# Substitutions in a minibinder for a MerR family regulator

The starting design is a 63-residue minibinder whose two helices, joined by a loop, lie against a helical surface of the target. That target is a MerR family transcriptional regulator from an unclassified Actinobaculum, possibly just one domain of it.

Target sequence: MEIGEFSTQVGLPTSTLHYYERCGLLSPARNKSGHRDYSSQDVAWVQFICRLKATGMPLADIKRYADLRARGDETLAERMAMLHEHRKNVEQEIARWQENLGRLEHKIDHYQKLLKARPSGDHTEGS

Starting binder sequence: SDEEKRRILRRLRRRRRRMKAELDRAIAAAGESEEDEERVFDLAAAYSRYTRAIRDLAAEFFN

Backbone model:
């Protein structure tokens, strides 16, 4: 597919896709006319890059992963090791959020108990 | 209004709990495939968004 259709399908601006190509993250095939010809594998790959970025993987690590991926199945163990390391970092971030939210959740539960305990017989018309 | 905000907050907390359970299951079930790891990262990103939304809305209540 051409870059216009590809941009629509992955939900990224063409400027971002050109940047990914310059960084070595994306390497589309060329058709007989010399135009970029994006595949379904390119769609899946860009979507995966987006997931890695969204969870905080540094660009350098994403590029390293991309270089390994381009070498095919012989690097699968190395790629999985990189993803397992990233998962450890993600799990640590989740644990930090869970702990911070735990204090907030306790306050929410207290507030809700106070509201349940209040009498509901007030018929005063409010403004 | 306040009742509507409390309803939204309860809905967000329920969705967050469901998402955390799904995330924990995905982490436990993650095998040796890149697709399994992608699922974990997708759920982790979503969980973080719900957690932030709850914090922001609750701050409006508890100033």
């Amino acid at each position: 597919m051409e870059i216009g259709e590809f941009s629509t399908q992955v939900g990224l601006p063409t400027s971002t896709l050109h940047y990914y190509e310059r960084c070595g993250l994306l390497s589309p095939a060329r058709n007989k006319s010399g135009h970029r010809d994006y595949s379904s594998q390119d769609v899946a790959w860009v979507q995966f890059i987006c997931r890695l970025k969204a969870t905080g993987m540094p660009l350098a690590d994403i590029k390293r992963y991309a270089d390994l991926r381009a070498r095919g199945d012989e690097t699968l163990a190395e790629r999985m090791a990189m993803l397992h390391e990233h998962r450890k970092n993600v799990e640590q971030e989740i644990a930090r959020w869970q702990e911070n939210l735990g204090r907030l959740e306790h306050k929410i539960d207290h507030y809700q108990k106070l509201l349940k305990a209040r009498p509901s017989g007030d018929h005063t018309e409010g403004s | 209004s306040d009742e509507e905000k409390r309803r939204i907050l309860r809905r967000l907390r329920r969705r967050r709990r469901r998402m955390k359970a799904e995330l924990d299951r995905a982490i436990a079930a993650a095998g040796e495939s890149e697709e399994d790891e992608e699922r974990v990262f997708d759920l982790a990103a979503a969980y973080s968004r719900y957690t932030r939304a709850i914090r922001d809305l609750a701050a409006e209540f508890f100033n």

The binder's first helix runs beside target residues from Arg87 to Leu115. Its second helix meets the target's Phe48, Arg51 and Arg79 at one end and Trp97, Leu104 and Ile108 toward the other.

All structures and effects described here are computed, not measured. Each mutant is made from the baseline, the best design so far, and compared with it.

## F62W

Is F62W good or bad for predicted binding? Very bad. The binder's Phe62 rests against the target's Lys107, Ile108 and Tyr111, and with tryptophan there the binder cannot be placed reliably. The larger ring may not fit.

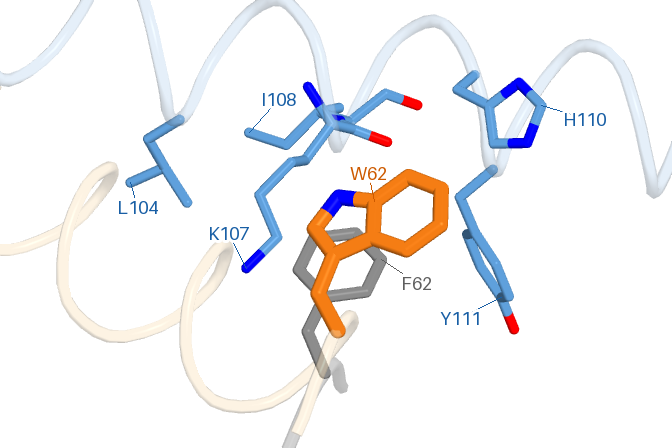
F62W overlaid on the baseline pose near target Lys107, Ile108 and Tyr111, with the old side chain gray, the new one orange and target residues blue. Throughout, dashed lines are the polar contacts of just the one model drawn; the text goes by what most predictions agree on, which may be fewer bonds.

## E32L

Is the E32L mutant predicted to be better, worse or tied? Much worse. Glu32, in the binder's loop, only grazes target Met80, yet leucine leaves the binding arrangement uncertain. This loop position may prefer a polar side chain.

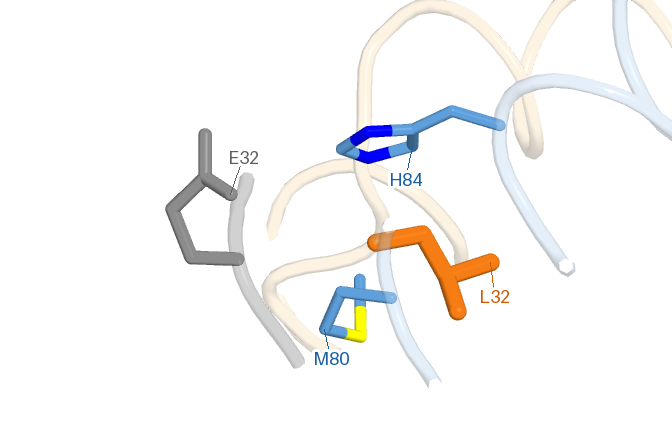
E32L overlaid on the baseline pose beside target Met80 and His84.

## E32P+E37V+Y47F

How does E32P+E37V+Y47F affect the modelled bound state? It is strongly destabilised, and no dependable complex emerges. Besides changing the loop, the mutant removes the groups behind binder Glu37's salt bridge to target Arg87 and binder Tyr47's hydrogen bond to target Gln98. No single substitution can be blamed.

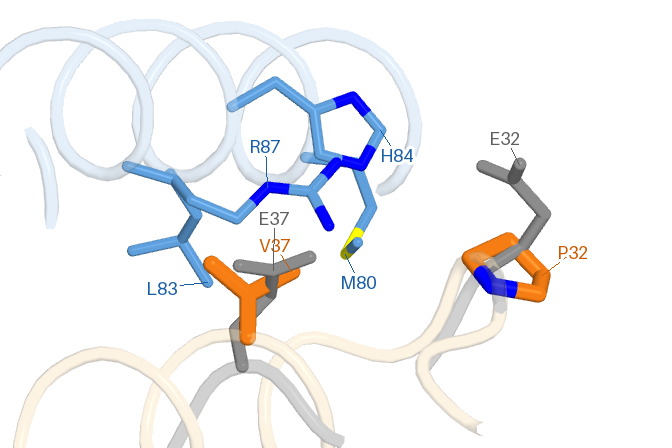
E37V and E32P overlaid on the baseline pose near target Met80, Leu83, His84 and Arg87.

## S48L

Does S48L help or hurt predicted binding? It helps greatly. Ser48, on the binder's second helix, hardly reaches target Trp97, whereas leucine nestles against Glu93, Ile94 and Trp97. Covering this largely nonpolar patch probably outweighs losses elsewhere, including a backbone hydrogen bond to target Arg87. S48L joins the baseline.

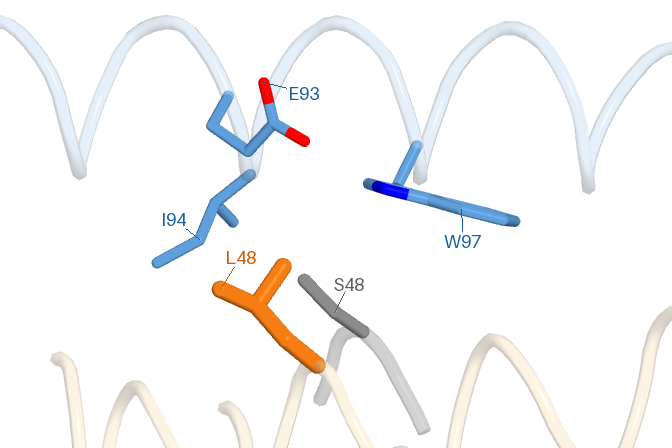
S48L beside target Glu93, Ile94 and Trp97.

## E32I

Better, worse or a tie: what is the prediction for E32I? Much worse. The binder's Glu32 now brushes target Met80 and His84, and isoleucine, like leucine, yields no trustworthy placement. Two hydrophobic replacements point to a need for polarity that such light contacts would not suggest.

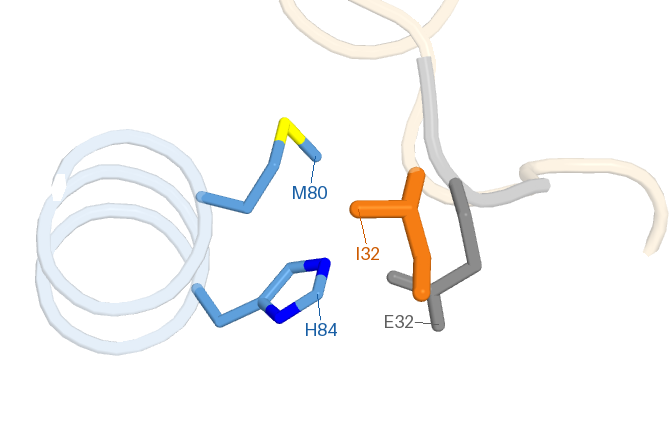
E32I overlaid on the baseline pose beside target Met80 and His84.

## R16L+S33L+F62Y

What does R16L+S33L+F62Y do to the computed bound state? It destabilises it severely, leaving the binder's position unresolved. Binder Arg16 can no longer pair with target Glu105, the loop gains a greasy side chain near target Met80, and the ring beside target Leu104 and Ile108 acquires a hydroxyl. Any of these could contribute.

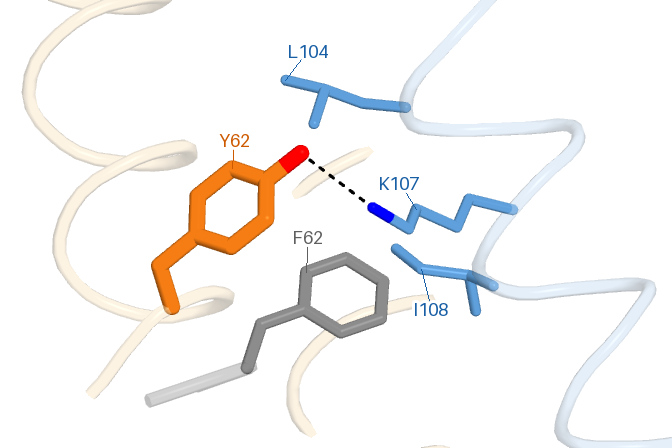
F62Y near target Leu104, Lys107 and Ile108.

## E34D

Is E34D expected to be good or bad for binding? Very bad. Glu34, early in the binder's second helix, hydrogen-bonds to target Tyr65, forms a salt bridge with Arg79 and lies along Leu76, Met80 and Leu83. Aspartate gives no reliable complex. It keeps the charge but is one carbon shorter, so reach appears to matter.

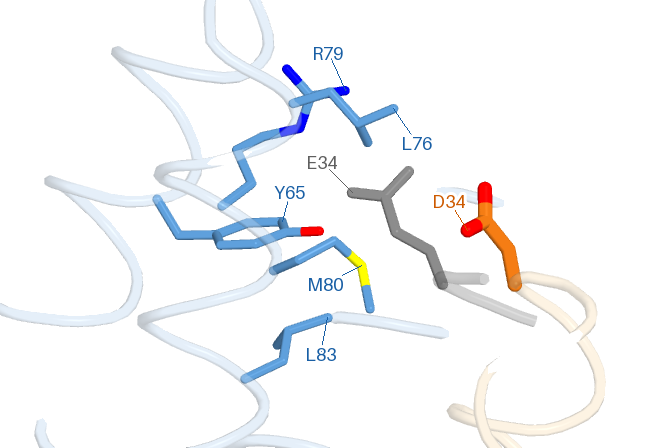
E34D overlaid on the baseline pose among target Tyr65, Leu76, Arg79, Met80 and Leu83.

## L48Q

Does the L48Q mutant come out better, worse or level in the prediction? Worse. Binder Leu48 covers target Glu93, Ile94 and Trp97, but glutamine only skims Trp97, and binder Arg16 loses its salt bridge to target Glu105. Glutamine is no smaller than leucine, which suggests that the patch rewards hydrophobic character.

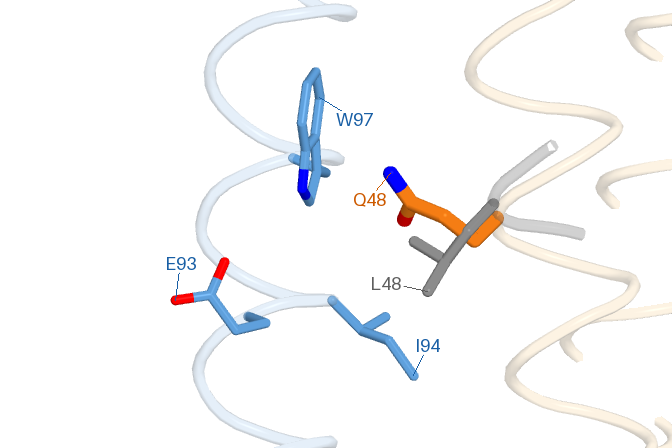
L48Q beside target Glu93, Ile94 and Trp97.

## E34M

How does the modelled bound state respond to E34M? It is greatly destabilised. Methionine preserves the glutamate's contacts with target Leu76, Met80 and Leu83, but loses the hydrogen bond to Tyr65 and the salt bridge to Arg79. Length without a polar tip seems insufficient.

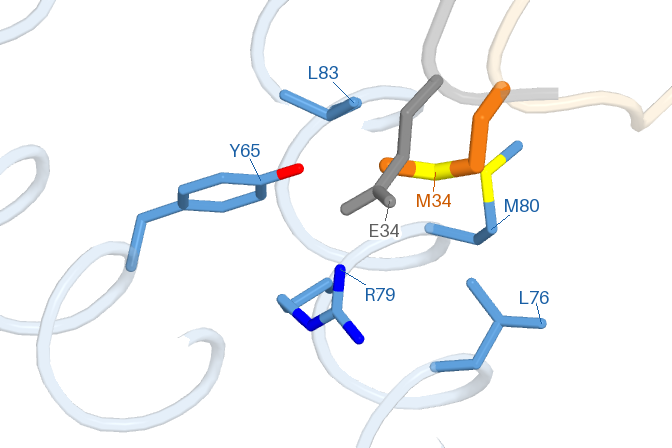
E34M among target Tyr65, Leu76, Arg79, Met80 and Leu83.

## E37F+A45E+Y47F

Good or bad for predicted binding: E37F+A45E+Y47F? Good. Binder position 37 gives up its salt bridge to target Arg87 and lays a ring against Met80, Leu83 and His84. Binder Glu45 meets target Ala54, which the alanine scarcely reached, and binder Phe47 keeps target Ile94 while adding Gln98. The binder's Glu32 also gains a hydrogen bond to target His84.

Extra nonpolar burial is a plausible cause, though the credit cannot be divided. All three substitutions enter the baseline.

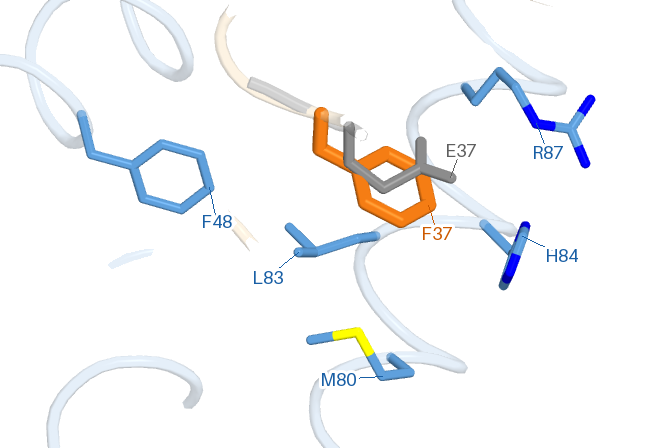
E37F near target Met80, Leu83, His84 and Arg87.

## L23I

Would the prediction tag L23I as better, worse or a tie? Worse, by a wide margin. Isoleucine, on the binder's first helix, actually touches target Ile94 more than leucine does, although binder Glu32 draws back from target His84. These contacts do not explain so large a drop. Isoleucine's branch near the backbone may suit the helix less well.

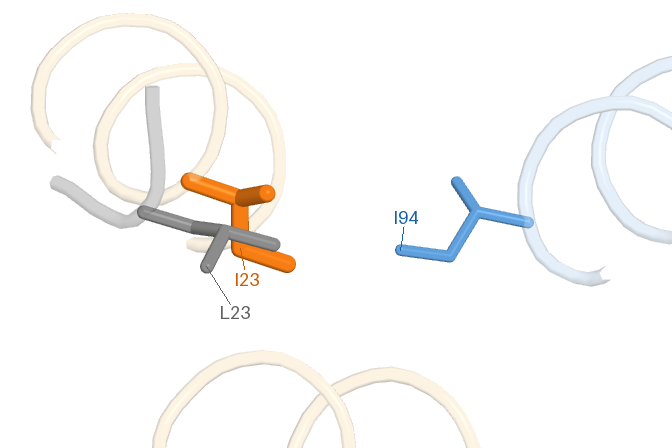
L23I beside target Ile94.

## E32D

What is the impact of E32D on the computed bound state? It is essentially unaltered. Aspartate lies less closely against target His84 but retains the hydrogen bond to it and the contact with Met80. Together with the leucine and isoleucine mutants, this suggests that a polar, acidic tip matters more than length. The baseline keeps Glu32.

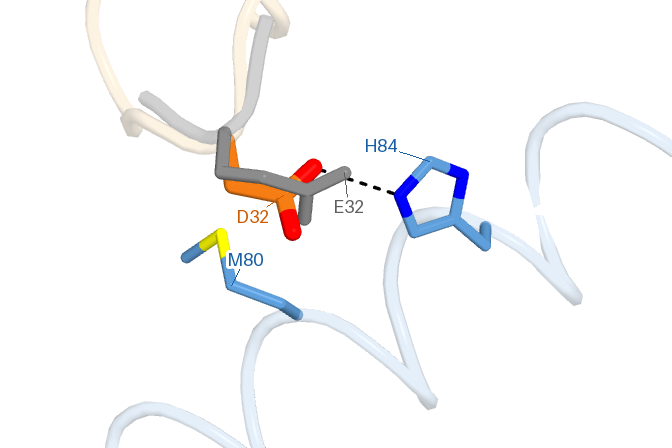
E32D beside target Met80 and His84.

## E34D

On the present baseline, is E34D good or bad for predicted binding? Very bad again. Binder Glu34 now bridges both Arg69 and Arg79 of the target. Aspartate keeps the Tyr65 hydrogen bond and the Arg79 bridge, but loses Arg69 and the snug fit against Phe48 and Tyr65. It appears too short to span the site.

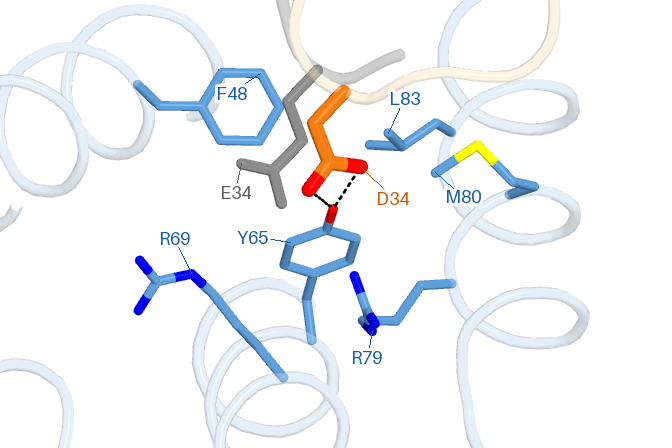
E34D among target Phe48, Tyr65, Arg69 and Arg79.

## E38D

Is E38D a predicted gain, loss or tie? A gain. Like the glutamate, binder Asp38 sits against target Phe48 and Arg51, but it also forms a salt bridge with Arg51. Here the shorter side chain probably puts the charge at a better distance. E38D is carried forward.

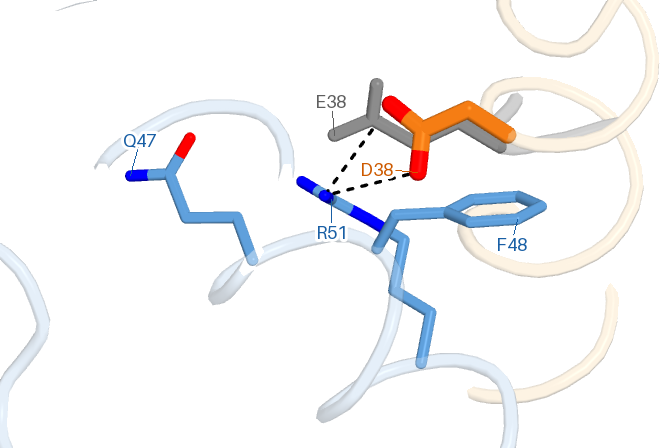
E38D near target Gln47, Phe48 and Arg51.

## F37H+F41V+L48M

How does the modelled bound state fare with F37H+F41V+L48M? It is heavily destabilised. The binder moves, so that its His37 hydrogen-bonds to target Tyr19, its Val41 meets target Lys53 and its Met48 meets target Leu12. Phe41 previously sat among target Leu52, Leu83, His86 and Arg87. Altering three hydrophobic anchors together may leave too little to hold the original site.

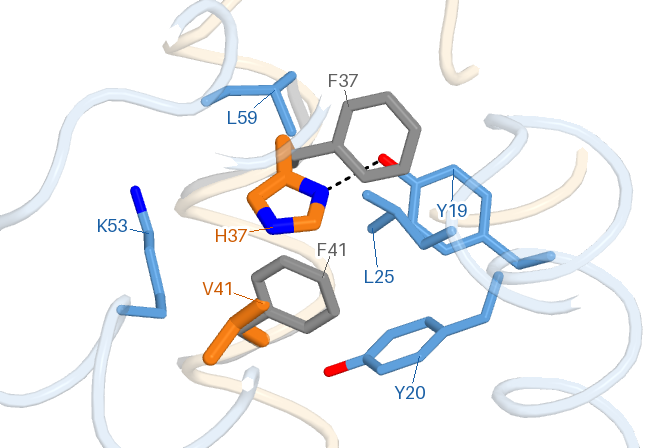
F41V and F37H, with the old binder overlaid on the new pose, near target Tyr19, Tyr20 and Lys53.

## F37H

Is F37H alone good or bad for predicted binding? Bad. Histidine stays against target Leu83 and His84 but loses Met80, and binder Glu32 lets go of both Met80 and His84. The smaller, more polar ring probably covers this patch less well. The drop is milder than the triple mutant's, suggesting that F41V, L48M or both added to that one.

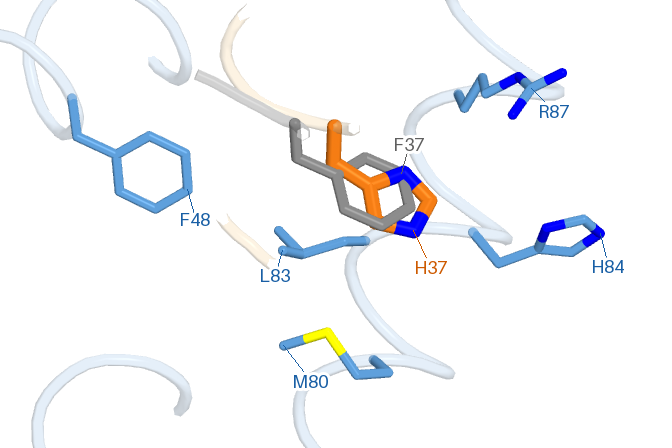
F37H near target Met80, Leu83, His84 and Arg87.

## R55K

Does R55K make the predicted complex better, worse or much the same? Much the same. Binder Arg55 lies across target Trp97, Leu101 and Leu104, while lysine keeps Trp97 and trades the leucines for Asn100. The site seems to accept either long side chain. Arg55 stays.

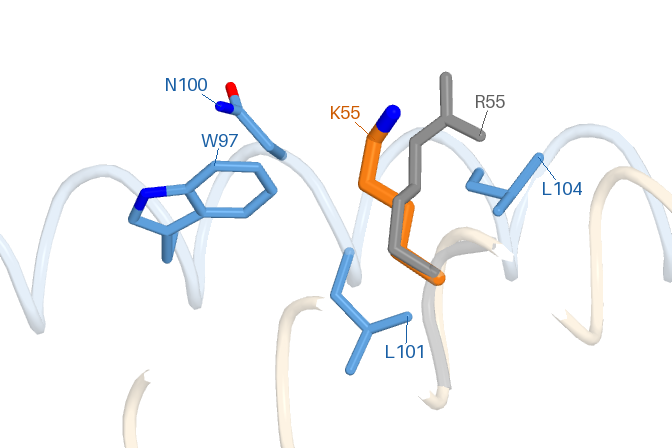
R55K near target Trp97, Asn100, Leu101 and Leu104.

## E34Q+A44L+R55Y

How would you describe the computed bound state after E34Q+A44L+R55Y? It is about unchanged. Binder Gln34 keeps the hydrogen bond to target Tyr65 but forfeits both salt bridges. Binder Leu44 fills space beside target Val90 and Ile94 that alanine barely reached, and binder Tyr55 adds target Asn100 to the arginine's contacts. Gains may offset losses, or glutamine's length and polar tip may suffice. None of the three is kept.

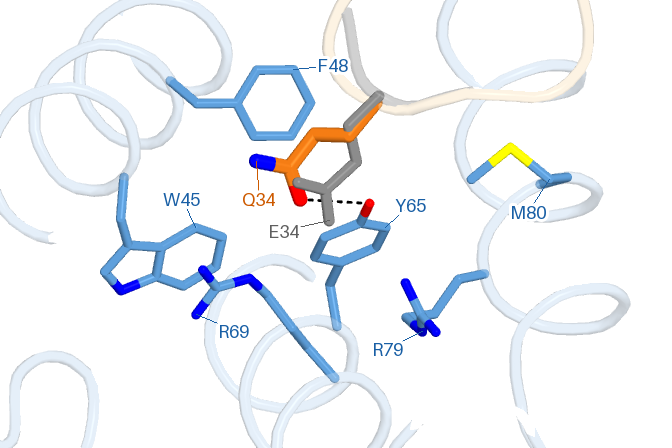
E34Q among target Trp45, Phe48, Tyr65, Arg69 and Arg79.

## What this target wants from a binder

The best design carries E37F+E38D+A45E+Y47F+S48L. Its interface is modelled with confidence, and its predicted binding is far better than that of the start.

Final binder sequence: SDEEKRRILRRLRRRRRRMKAELDRAIAAAGESEEDFDRVFDLAEAFLRYTRAIRDLAAEFFN

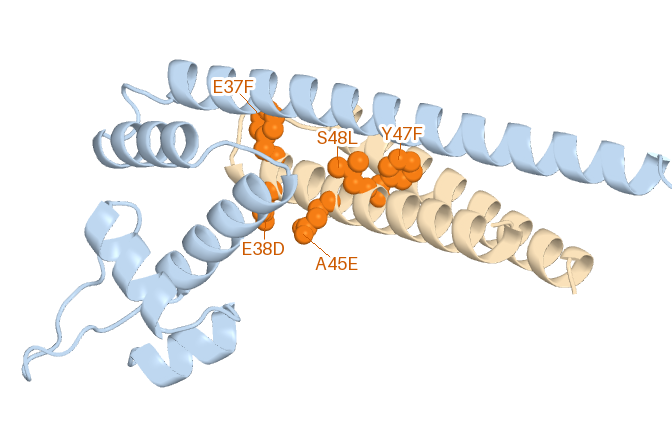
The whole final complex, with the target pale blue, the binder pale orange and side chains that differ from the start as orange spheres.

The predictions favor hydrophobic anchors along the binder's second helix. The clearest is Leu48 against target Ile94 and Trp97, where serine and glutamine both do worse. Binder Phe37 suits target Met80, Leu83 and His84 better than histidine does. Binder Phe41 and Phe47 also contact nonpolar target residues, though neither is tested alone.

Near the loop, the predictions favor well-placed acids. Binder position 34 does well with glutamate, long and polar enough to reach target Tyr65, Arg69 and Arg79. Position 38 prefers the shorter aspartate, which joins binder Asp42 in pairing with target Arg51. Position 32 accepts either acid beside target His84, while position 55, over target Trp97, tolerates arginine or lysine.

In the binder, the predictions argue against hydrophobic residues at 32, aspartate or methionine at 34, isoleucine at 23 and tryptophan in place of Phe62. Even a conservative substitution can carry a large predicted cost.